Changing an antibody Fv against a DUF1330 domain-containing protein

The target is a DUF1330 domain-containing protein from Alphaproteobacteria.

Target sequence: MPTYIVGDIHISDPASYQAHLPRALATIARFGGRVVAGGGKIDLLEGDPMPERVFIIEFPTADAARRWYQSDDYQEALKTRLSASHGRVFLIEGNEISGAVPVAGLDAGKH

Starting Fv (H: marks heavy-chain residues and L: light, each chain numbered sequentially): VH: QVQLVQSGGGVVQPGRSLKLSCLASGYTITFFIMNWVKQRPGRGLEWIGRINVDEGSTHYNQDFKDRFTISRDKSKNTLYLQMNSLRPEDTAVYYCARTLAIGLKDWGQGTLVTVSS VL: DIQMTQSPSTLSASVGDRVTITCKASENVGNLVSWYQQKPGKAPKLLIYGASKLQTGVPSRFSGSGSGTDFTLTISSLQPDDFATYYCGQSLSYPLTFGQGTKVEVK

Predicted complex (target, then binder):
């Protein structure tokens, strides 16, 4: 199942952030990843606050995403991104949704 | 629950060798950078080195690289520190620790090594 | 190697005091500094990473600030559980290096 790296960040040093991108993108491709979204227009549909910068990177597997993140090459690019931004970056494993969205009390007999 | 459980310490004579172990539970070490840190009694922290568990690549503090070797066994979820040609100044508590982006987030309980003549 | 110098080496304080510990890097390390707490017989515990980010489960009386070469750990109101030794550490380059430690002890 595909796995996604999602970032919701504030860029504090745009020049340094831009400088890290070529190295980061090369490492993403090496581990079979692709950038699904990054730096595009954000329309806030509900909630607060407005996100500033969101990126989404798809990997073919959770193992590939984890190996990418901790790879020596990405870890070097990461130092620049971390010094140029703050926020959160997390991994979410994709799943197949087959007819039901999980809700509290997953059994139909209770709800 | 992430847990690092260390073993393999003890009292050894100068010039001997010792291998320390660090067993991880609650996560698979393959996906992380793992570190060893030395602390002499009443002294501060001294980084020994780290291993990228997946790639096998290492970096060492120059003071240790000739005598100490970091290795792992992915199938046993275990990190090792091989210490050779031990000296009295190697008497210390040795910690394993996991890197999480910035800093050393998860630490083992420490293993005492005493090198006495 | 990047050297990290803490000040003071020892600090006597009472419960309720505001405690400030400083750390100076020999080179610009950006915000790639972490702070650790260590009690006797225990492993170090990560408190602050990225100079100012509070690790999960760490009380909000702890805070960090600084960038470049000068960094500060602050305990806004010292509690009995806070008597310990504190270390800063840099993560910019290998070897990873730590400050020599600051012991916060009962006045």
């Amino acid at each position: 199942m595909p796995t996604y790296i999602v970032g919701d960040i504030h860029i504090s040093d745009p020049a340094s952030y831009q400088a890290h991108l070529p190295r980061a993108l090369a490492t993403i491709a090496r581990f079979g990843g692709r950038v699904v979204a990054g730096g595009g227009k954000i329309d806030l549909l509900e909630g607060d606050p407005m996100p500033e910068r969101v990126f989404i990177i798809e990997f073919p597997t959770a193992d590939a995403a984890r190996r990418w993140y901790q790879s020596d090459d990405y870890q070097e690019a990461l130092k620049t991104r971390l010094s140029a931004s703050h926020g959160r970056v997390f991994l979410i494993e994709g799943n197949e949704i087959s007819g039901a969205v999980p809700v509290a009390g997953l059994d139909a007999g209770k709800h | 629950q992430v847990q690092l459980v260390q073993s393999g310490g003890g009292v050894v004579q100068p010039g001997r060798s010792l291998k320390l172990s660090c067993l991880a539970s609650g996560y698979t070490i393959t996906f992380f950078i793992m570190n060893w840190v030395k602390q002499r009694p009443g002294r501060g922290l001294e980084w020994i080195g780290r291993i990228n568990v997946d790639e096998g690549s290492t970096h060492y503090n120059q003071d240790f690289k000739d005598r100490f070797t970091i290795s792992r066994d992915k199938s046993k979820n275990t990190l090792y520190l091989q210490m050779n040609s031990l000296r009295p100044e190697d008497t210390a508590v040795y910690y394993c620790a996991r890197t999480l982006a910035i800093g050393l987030k998860d630490w083992g309980q420490g293993t005492l090594v005493t090198v006495s003549s | 190697d990047i050297q990290m110098t803490q000040s003071p080496s020892t600090l006597s304080a009472s419960v309720g005091d505001r405690v400030t510990i400083t750390c100076k890097a020999s080179e610009n390390v950006g915000n790639l500094v972490s702070w650790y707490q260590q009690k006797p017989g225990k492993a170090p515990k990560l408190l602050i990473y990225g100079a100012s980010k509070l690790q999960t489960g760490v009380p909000s009386r702890f805070s960090g600030s600084g960038s470049g070469t000068d960094f500060t750990l602050t305990i806004s109101s010292l509690q009995p559980d806070d008597f310990a030794t504190y270390y800063c550490g840099q993560s910019l380059s290998y070897p990873l290096t730590f400050g020599q430690g600051t012991k916060v002890e009962v006045k």

All structures and effects described here come from a prediction model, not from measurement, and real binding may differ.

Step 1. H:Ile29Leu changes a CDR-H1 residue with no steady target contact. Is the variant predicted to bind less well than the starting design? Result: No, it binds better in the model and becomes the running best. Leucine makes no steady contact either, so the contacts do not explain the gain.

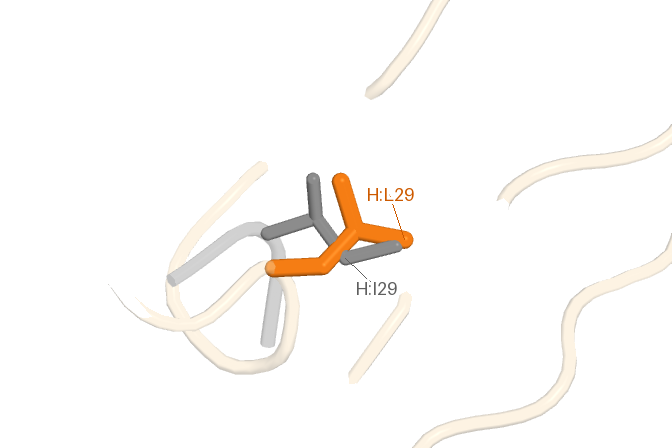
H:Ile29Leu, with no target residue near enough to draw; close-ups show old side chains in gray, new ones in orange and target residues in blue. Here and below, any dashes link polar atoms that lie close in one sampled model; some don't hold up in repeat predictions, and the text doesn't count them.

Step 2. H:Ile33Thr in CDR-H1 comes with H:Ala101Ser in CDR-H3. The isoleucine packs against target Gln75 and hydrogen-bonds through its backbone to Gln70; the alanine grazes target Tyr69, Gln75, Leu78 and Leu82. True or false: the pair would cost some binding. Result: True, much predicted binding is lost. H:Thr33 only brushes target Gln70, while H:Ser101 rests against Tyr69. Lost nonpolar packing may be responsible, but neither change is isolated.

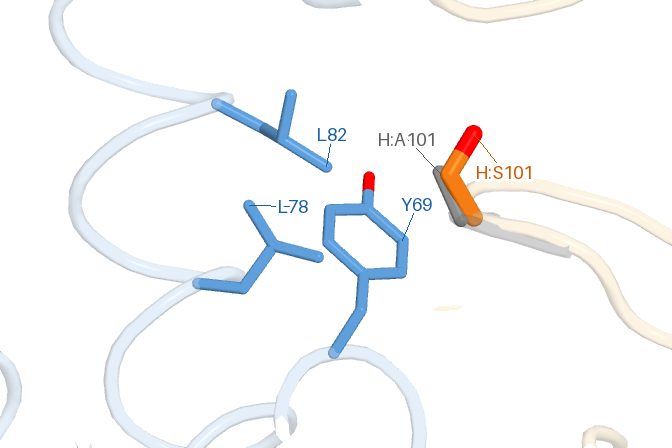
H:Ala101Ser with target Tyr69, Leu78 and Leu82.

Step 3. H:Glu55His replaces a CDR-H2 residue that lies against target Ser71 and Asp72, hydrogen-bonding to the latter's backbone despite their like charges. Does the binder become less sticky? Result: Yes, far less sticky by prediction. The model cannot place the binder reliably, so new contacts are unknown. Glutamate's hydrogen bond and fit may outweigh the repulsion.

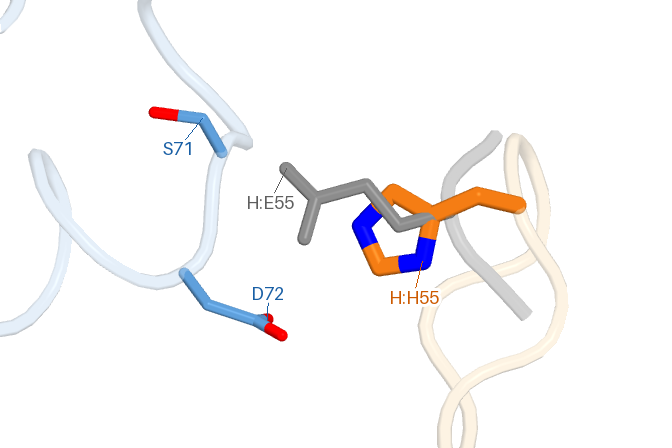
H:Glu55His with target Ser71 and Asp72.

Step 4. L:Leu32Asp alters a CDR-L1 residue that packs against target Lys79 and Leu82. Does binding survive intact? Result: No, it is predicted to weaken. Aspartate scarcely reaches target Lys79, and L:Asn31 loses its hydrogen bond to the target Leu82 backbone. New contacts form elsewhere: L:Asn31 with target Ser83, L:Lys53 with the Ser85 backbone, and the L:Ser91 backbone with Lys79. They apparently cannot replace the hydrophobic packing.

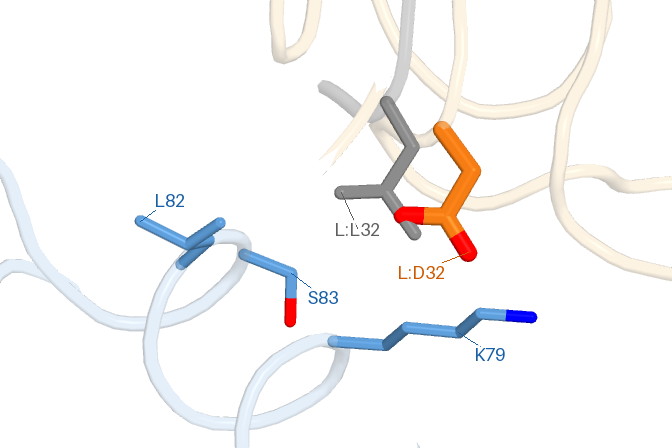
L:Leu32Asp with target Lys79, Leu82 and Ser83.

Step 5. H:Asp54Lys changes a CDR-H2 residue that packs and forms a salt bridge with target Arg67. Is this an improvement or a regression? Result: A large predicted regression. No trustworthy binding arrangement emerges. The likely cause is that a positive charge beside the arginine turns attraction into repulsion.

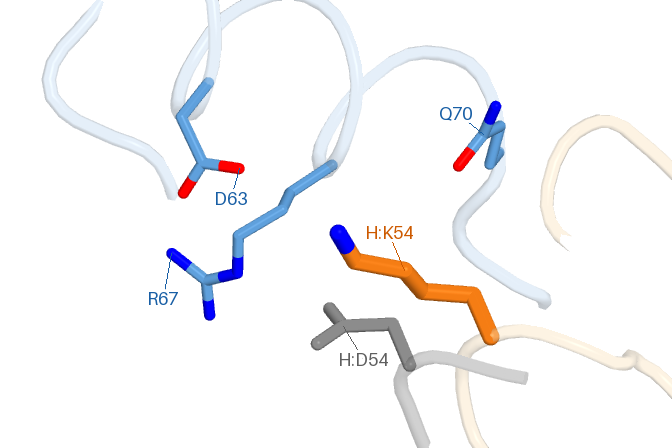
H:Asp54Lys with target Asp63, Arg67 and Gln70.

Step 6. L:Leu32Phe replaces the leucine lying against target Lys79 and Leu82. Does the variant bind less well than the running best? Result: No, about as well in the model; the running best stays. Phenylalanine keeps both contacts and adds target Ser83. Taken with step 4, this suggests that the site wants a hydrophobic side chain but gains little from extra size.

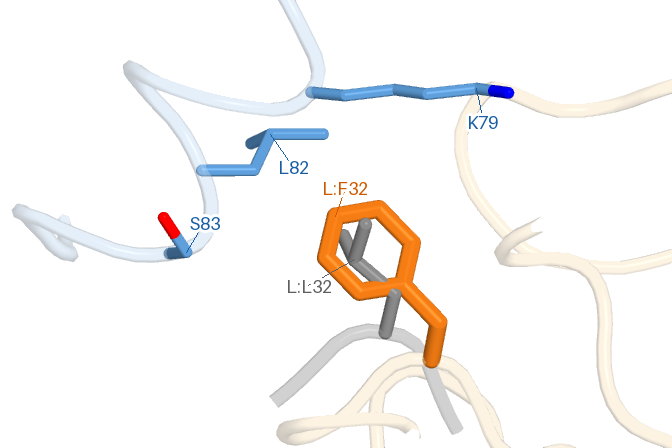
L:Leu32Phe with target Lys79, Leu82 and Ser83.

Step 7. H:Arg50Leu changes the CDR-H2 residue that forms a salt bridge with target Asp72. True or false: this would cost some binding. Result: True, predicted binding falls. Leucine makes no lasting target contact. Shorter and uncharged, it presumably leaves the aspartate without its charge partner.

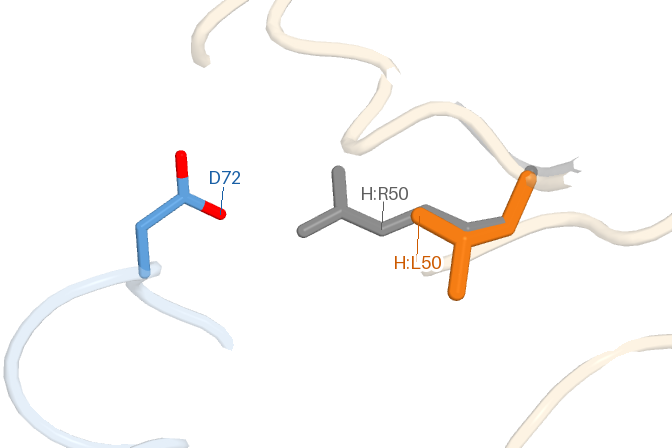
H:Arg50Leu with target Asp72.

Step 8. H:Leu100Asn and H:Ala101Trp arrive together in CDR-H3. The leucine's backbone hydrogen-bonds to target Gln70, and the alanine lightly touches target Tyr69, Gln75, Leu78 and Leu82. Does the binder become less sticky? Result: Yes, it is expected to be much less sticky. Tryptophan packs against target Tyr69 and Leu82, but the asparagine has no steady contact. The big ring may displace the loop, though either change could be responsible.

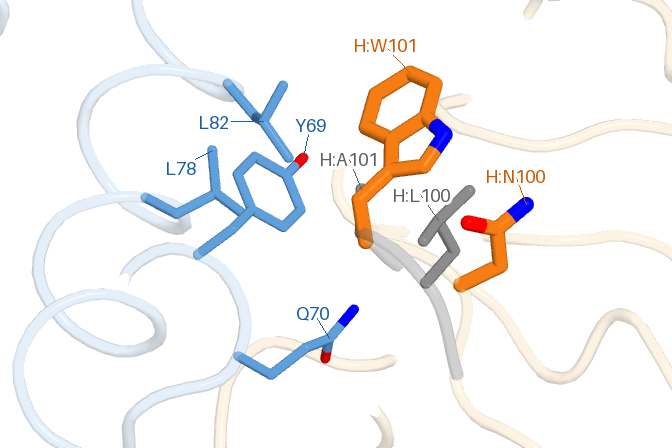
H:Leu100Asn and H:Ala101Trp with target Tyr69, Gln70, Leu78 and Leu82.

Step 9. H:Asn52Gly in CDR-H2 accompanies L:Lys53Arg in CDR-L2. The asparagine hydrogen-bonds to target Asp72 and the Gln70 backbone; the lysine skims target His86 and Gly87. Does binding survive intact? Result: No, computed binding weakens greatly. The binder's placement becomes uncertain. Glycine has no side chain to make those hydrogen bonds, a plausible cause, although this step cannot separate the changes.

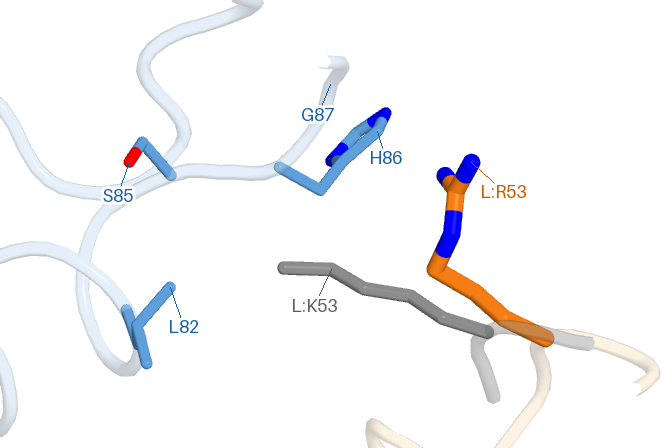
L:Lys53Arg with target Leu82, Ser85, His86 and Gly87.

Step 10. H:Phe31Pro replaces a CDR-H1 ring that rests against target Asp63, Arg66 and Arg67. Improvement or regression? Result: A predicted regression. Proline keeps the arginine contacts but loses target Asp63. It probably covers less of this helical surface than a flat aromatic ring, and it may also constrain the loop.

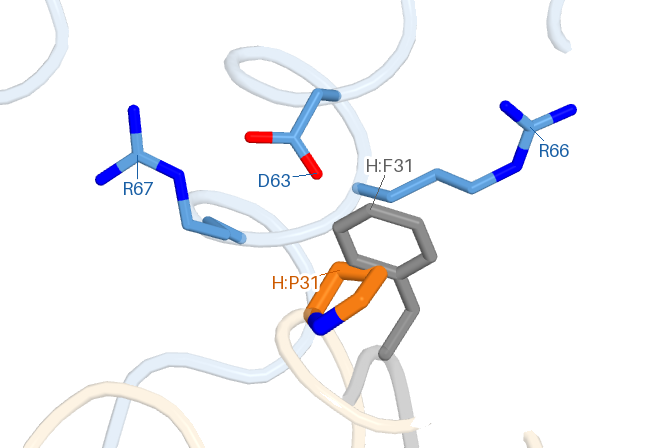
H:Phe31Pro with target Asp63, Arg66 and Arg67.

Step 11. H:Arg50Tyr changes the salt-bridge partner of target Asp72. Does the variant bind less well than the running best? Result: Yes, far less well by prediction. The model settles on no dependable complex. Like leucine, tyrosine lacks the positive charge, and its rigid bulk may account for the greater loss.

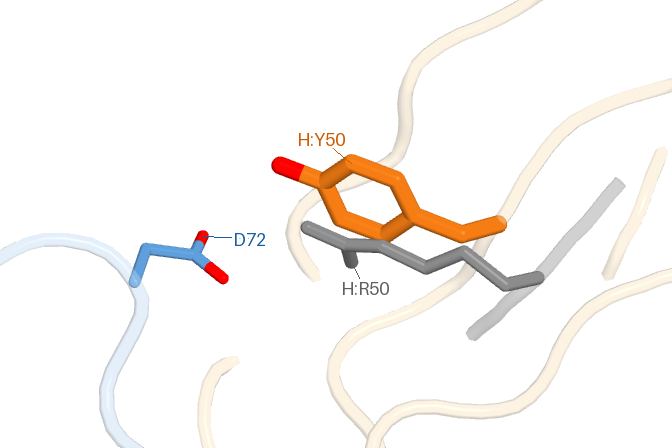
H:Arg50Tyr with target Asp72.

Step 12. L:Gly30Leu alters a CDR-L1 residue that just brushes target Ser83. True or false: this would cost some binding. Result: False; it gains predicted binding and becomes the running best. Leucine packs against target Ser83, and neighbouring L:Asn31 now does too. The added side chain seems to fill unused space beside the end of the target helix.

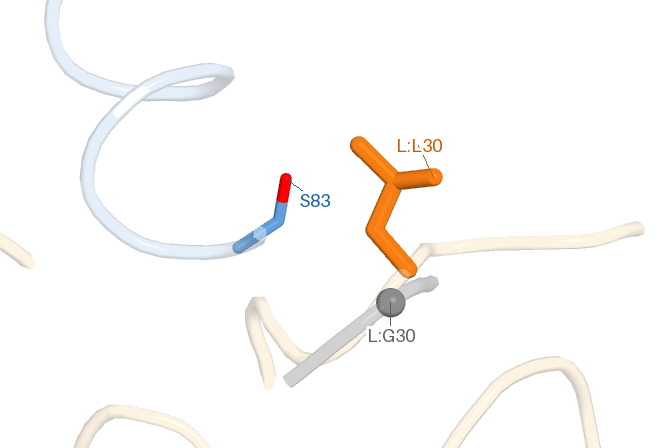
L:Gly30Leu with target Ser83.

Step 13. H:Ile33Arg is paired with H:Asp54Tyr. The isoleucine packs against target Gln75, and the aspartate makes its salt bridge with target Arg67. Does the binder become less sticky? Result: Yes, less sticky in the model. H:Arg33 keeps the packing and hydrogen-bonds to target Gln70 and Gln75; H:Tyr54 packs and hydrogen-bonds with target Arg67. These bonds may not repay the lost salt bridge, but the effects of the two changes cannot be separated.

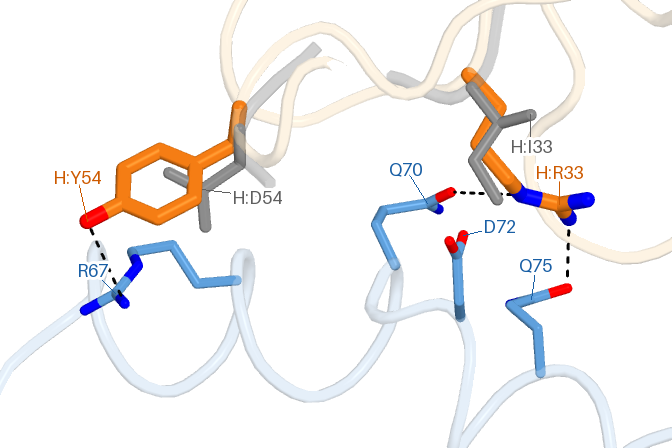
H:Ile33Arg and H:Asp54Tyr with target Arg67, Gln70, Asp72 and Gln75.

Step 14. L:Ser91Ala changes a CDR-L3 residue in slight contact with target Lys79. Does binding survive intact? Result: Yes, predicted binding is about level, and the running best stays. Alanine makes the same glancing contact, so the serine hydroxyl appears to contribute little.

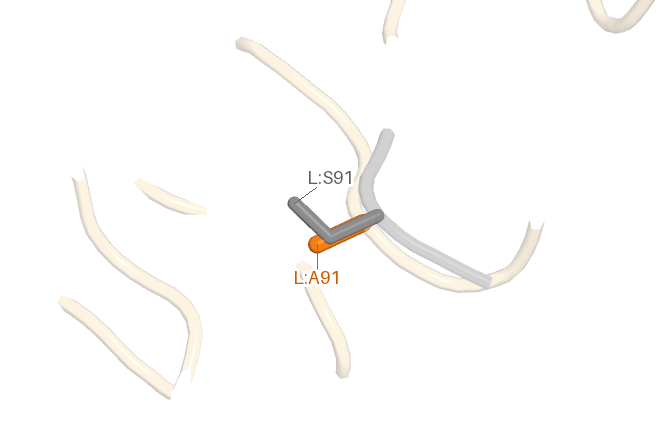
L:Ser91Ala, with no target residue near enough to draw.

Step 15. H:Ile33Ala, alone, replaces the isoleucine lying against target Gln75. Improvement or regression? Result: A large computed regression. Alanine only grazes target Gln70, and H:Glu55 loses its hydrogen bond to the target Asp72 backbone. Isoleucine's bulk probably both fills the space and steadies neighbouring contacts, which also fits the threonine variant in step 2.

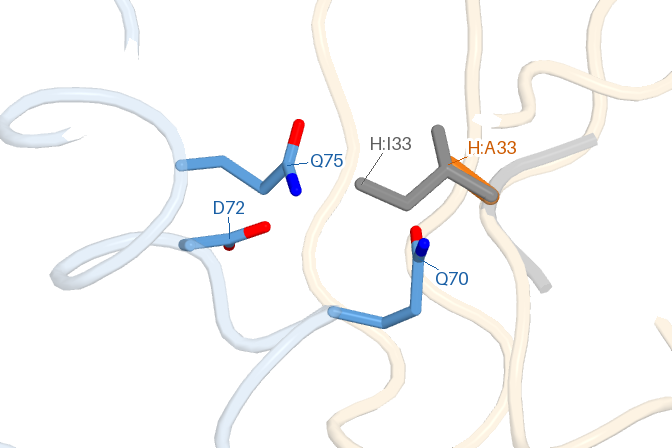
H:Ile33Ala with target Gln70, Asp72 and Gln75.

Step 16. H:Ile102Met and H:Gly103Arg come together in CDR-H3. The isoleucine packs against target Leu82, while the glycine has no steady contact. Does the variant bind less well than the running best? Result: No, it is predicted to bind better, and both changes are carried forward. Methionine spans target Gln75, Lys79 and Leu82; arginine makes no lasting contact. The longer, flexible methionine may fit the helix better, but the gain belongs to the pair.

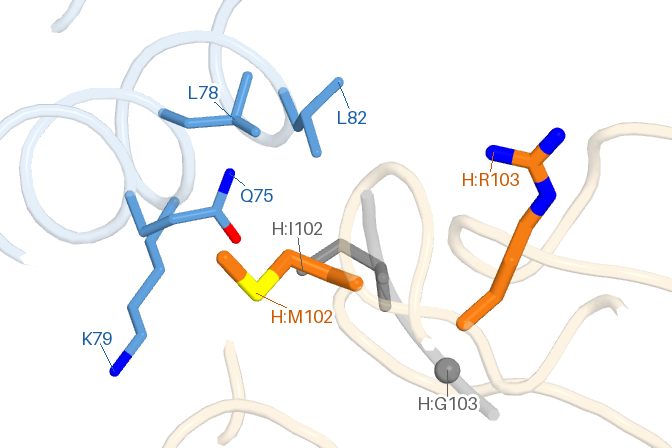
H:Ile102Met and H:Gly103Arg with target Gln75, Leu78, Lys79 and Leu82.

Step 17. L:Lys53Arg, alone, changes a residue that now packs against target His86. True or false: this would cost some binding. Result: False; predicted binding is about the same, and the running best stays. Arginine only skims target His86 and Gly87. This tolerance points to H:Asn52Gly as the likely cause of the loss in step 9, although the surrounding design has since changed.

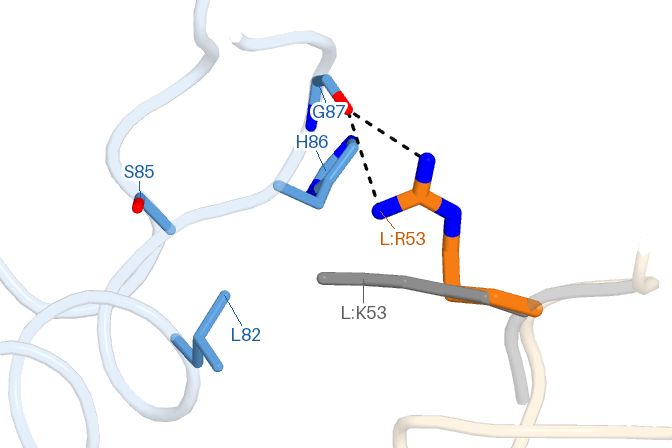
L:Lys53Arg with target Leu82, Ser85, His86 and Gly87.

The overall best is the design from step 16, carrying H:Ile29Leu, H:Ile102Met, H:Gly103Arg and L:Gly30Leu. Its interface is modelled with confidence, and its predicted binding is far better than that of the starting design.

Final Fv: VH: QVQLVQSGGGVVQPGRSLKLSCLASGYTLTFFIMNWVKQRPGRGLEWIGRINVDEGSTHYNQDFKDRFTISRDKSKNTLYLQMNSLRPEDTAVYYCARTLAMRLKDWGQGTLVTVSS VL: DIQMTQSPSTLSASVGDRVTITCKASENVLNLVSWYQQKPGKAPKLLIYGASKLQTGVPSRFSGSGSGTDFTLTISSLQPDDFATYYCGQSLSYPLTFGQGTKVEVK

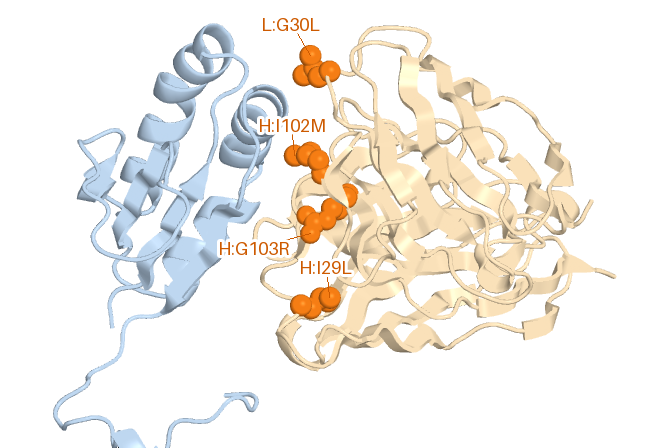
The whole final complex, with the target in pale blue, the binder in pale orange and side chains that differ from the start as orange spheres.

The predictions favor a binder that meets this mostly helical site with polar partners in CDR-H2 and hydrophobic packing beside them. Target Asp72 wants the positive charge of H:Arg50 and hydrogen bonds from H:Asn52 and H:Glu55; H:Ser57 adds another, though it goes untested. Target Arg67 is best served by the negative charge of H:Asp54.

For packing, the predictions favor an aromatic ring at H:31 against target Asp63, Arg66 and Arg67, isoleucine at H:33 against Gln70 and Gln75, leucine or phenylalanine at L:32 against Lys79 and Leu82, and leucine at L:30 against Ser83. They also favor methionine at H:102 together with arginine at H:103, and leucine at H:29 for reasons the contacts do not reveal. L:53 and L:91 tolerate conservative changes.

The model argues against removing the charge at H:50, reversing it at H:54, or putting histidine at H:55, proline at H:31, a small residue at H:33 or aspartate at L:32. Changes at H:52, H:100 and H:101 call for caution, though they are tested only in pairs. A nearby charge is an unreliable guide by itself: the predictions prefer glutamate beside target Asp72 and a hydrophobic residue beside target Lys79.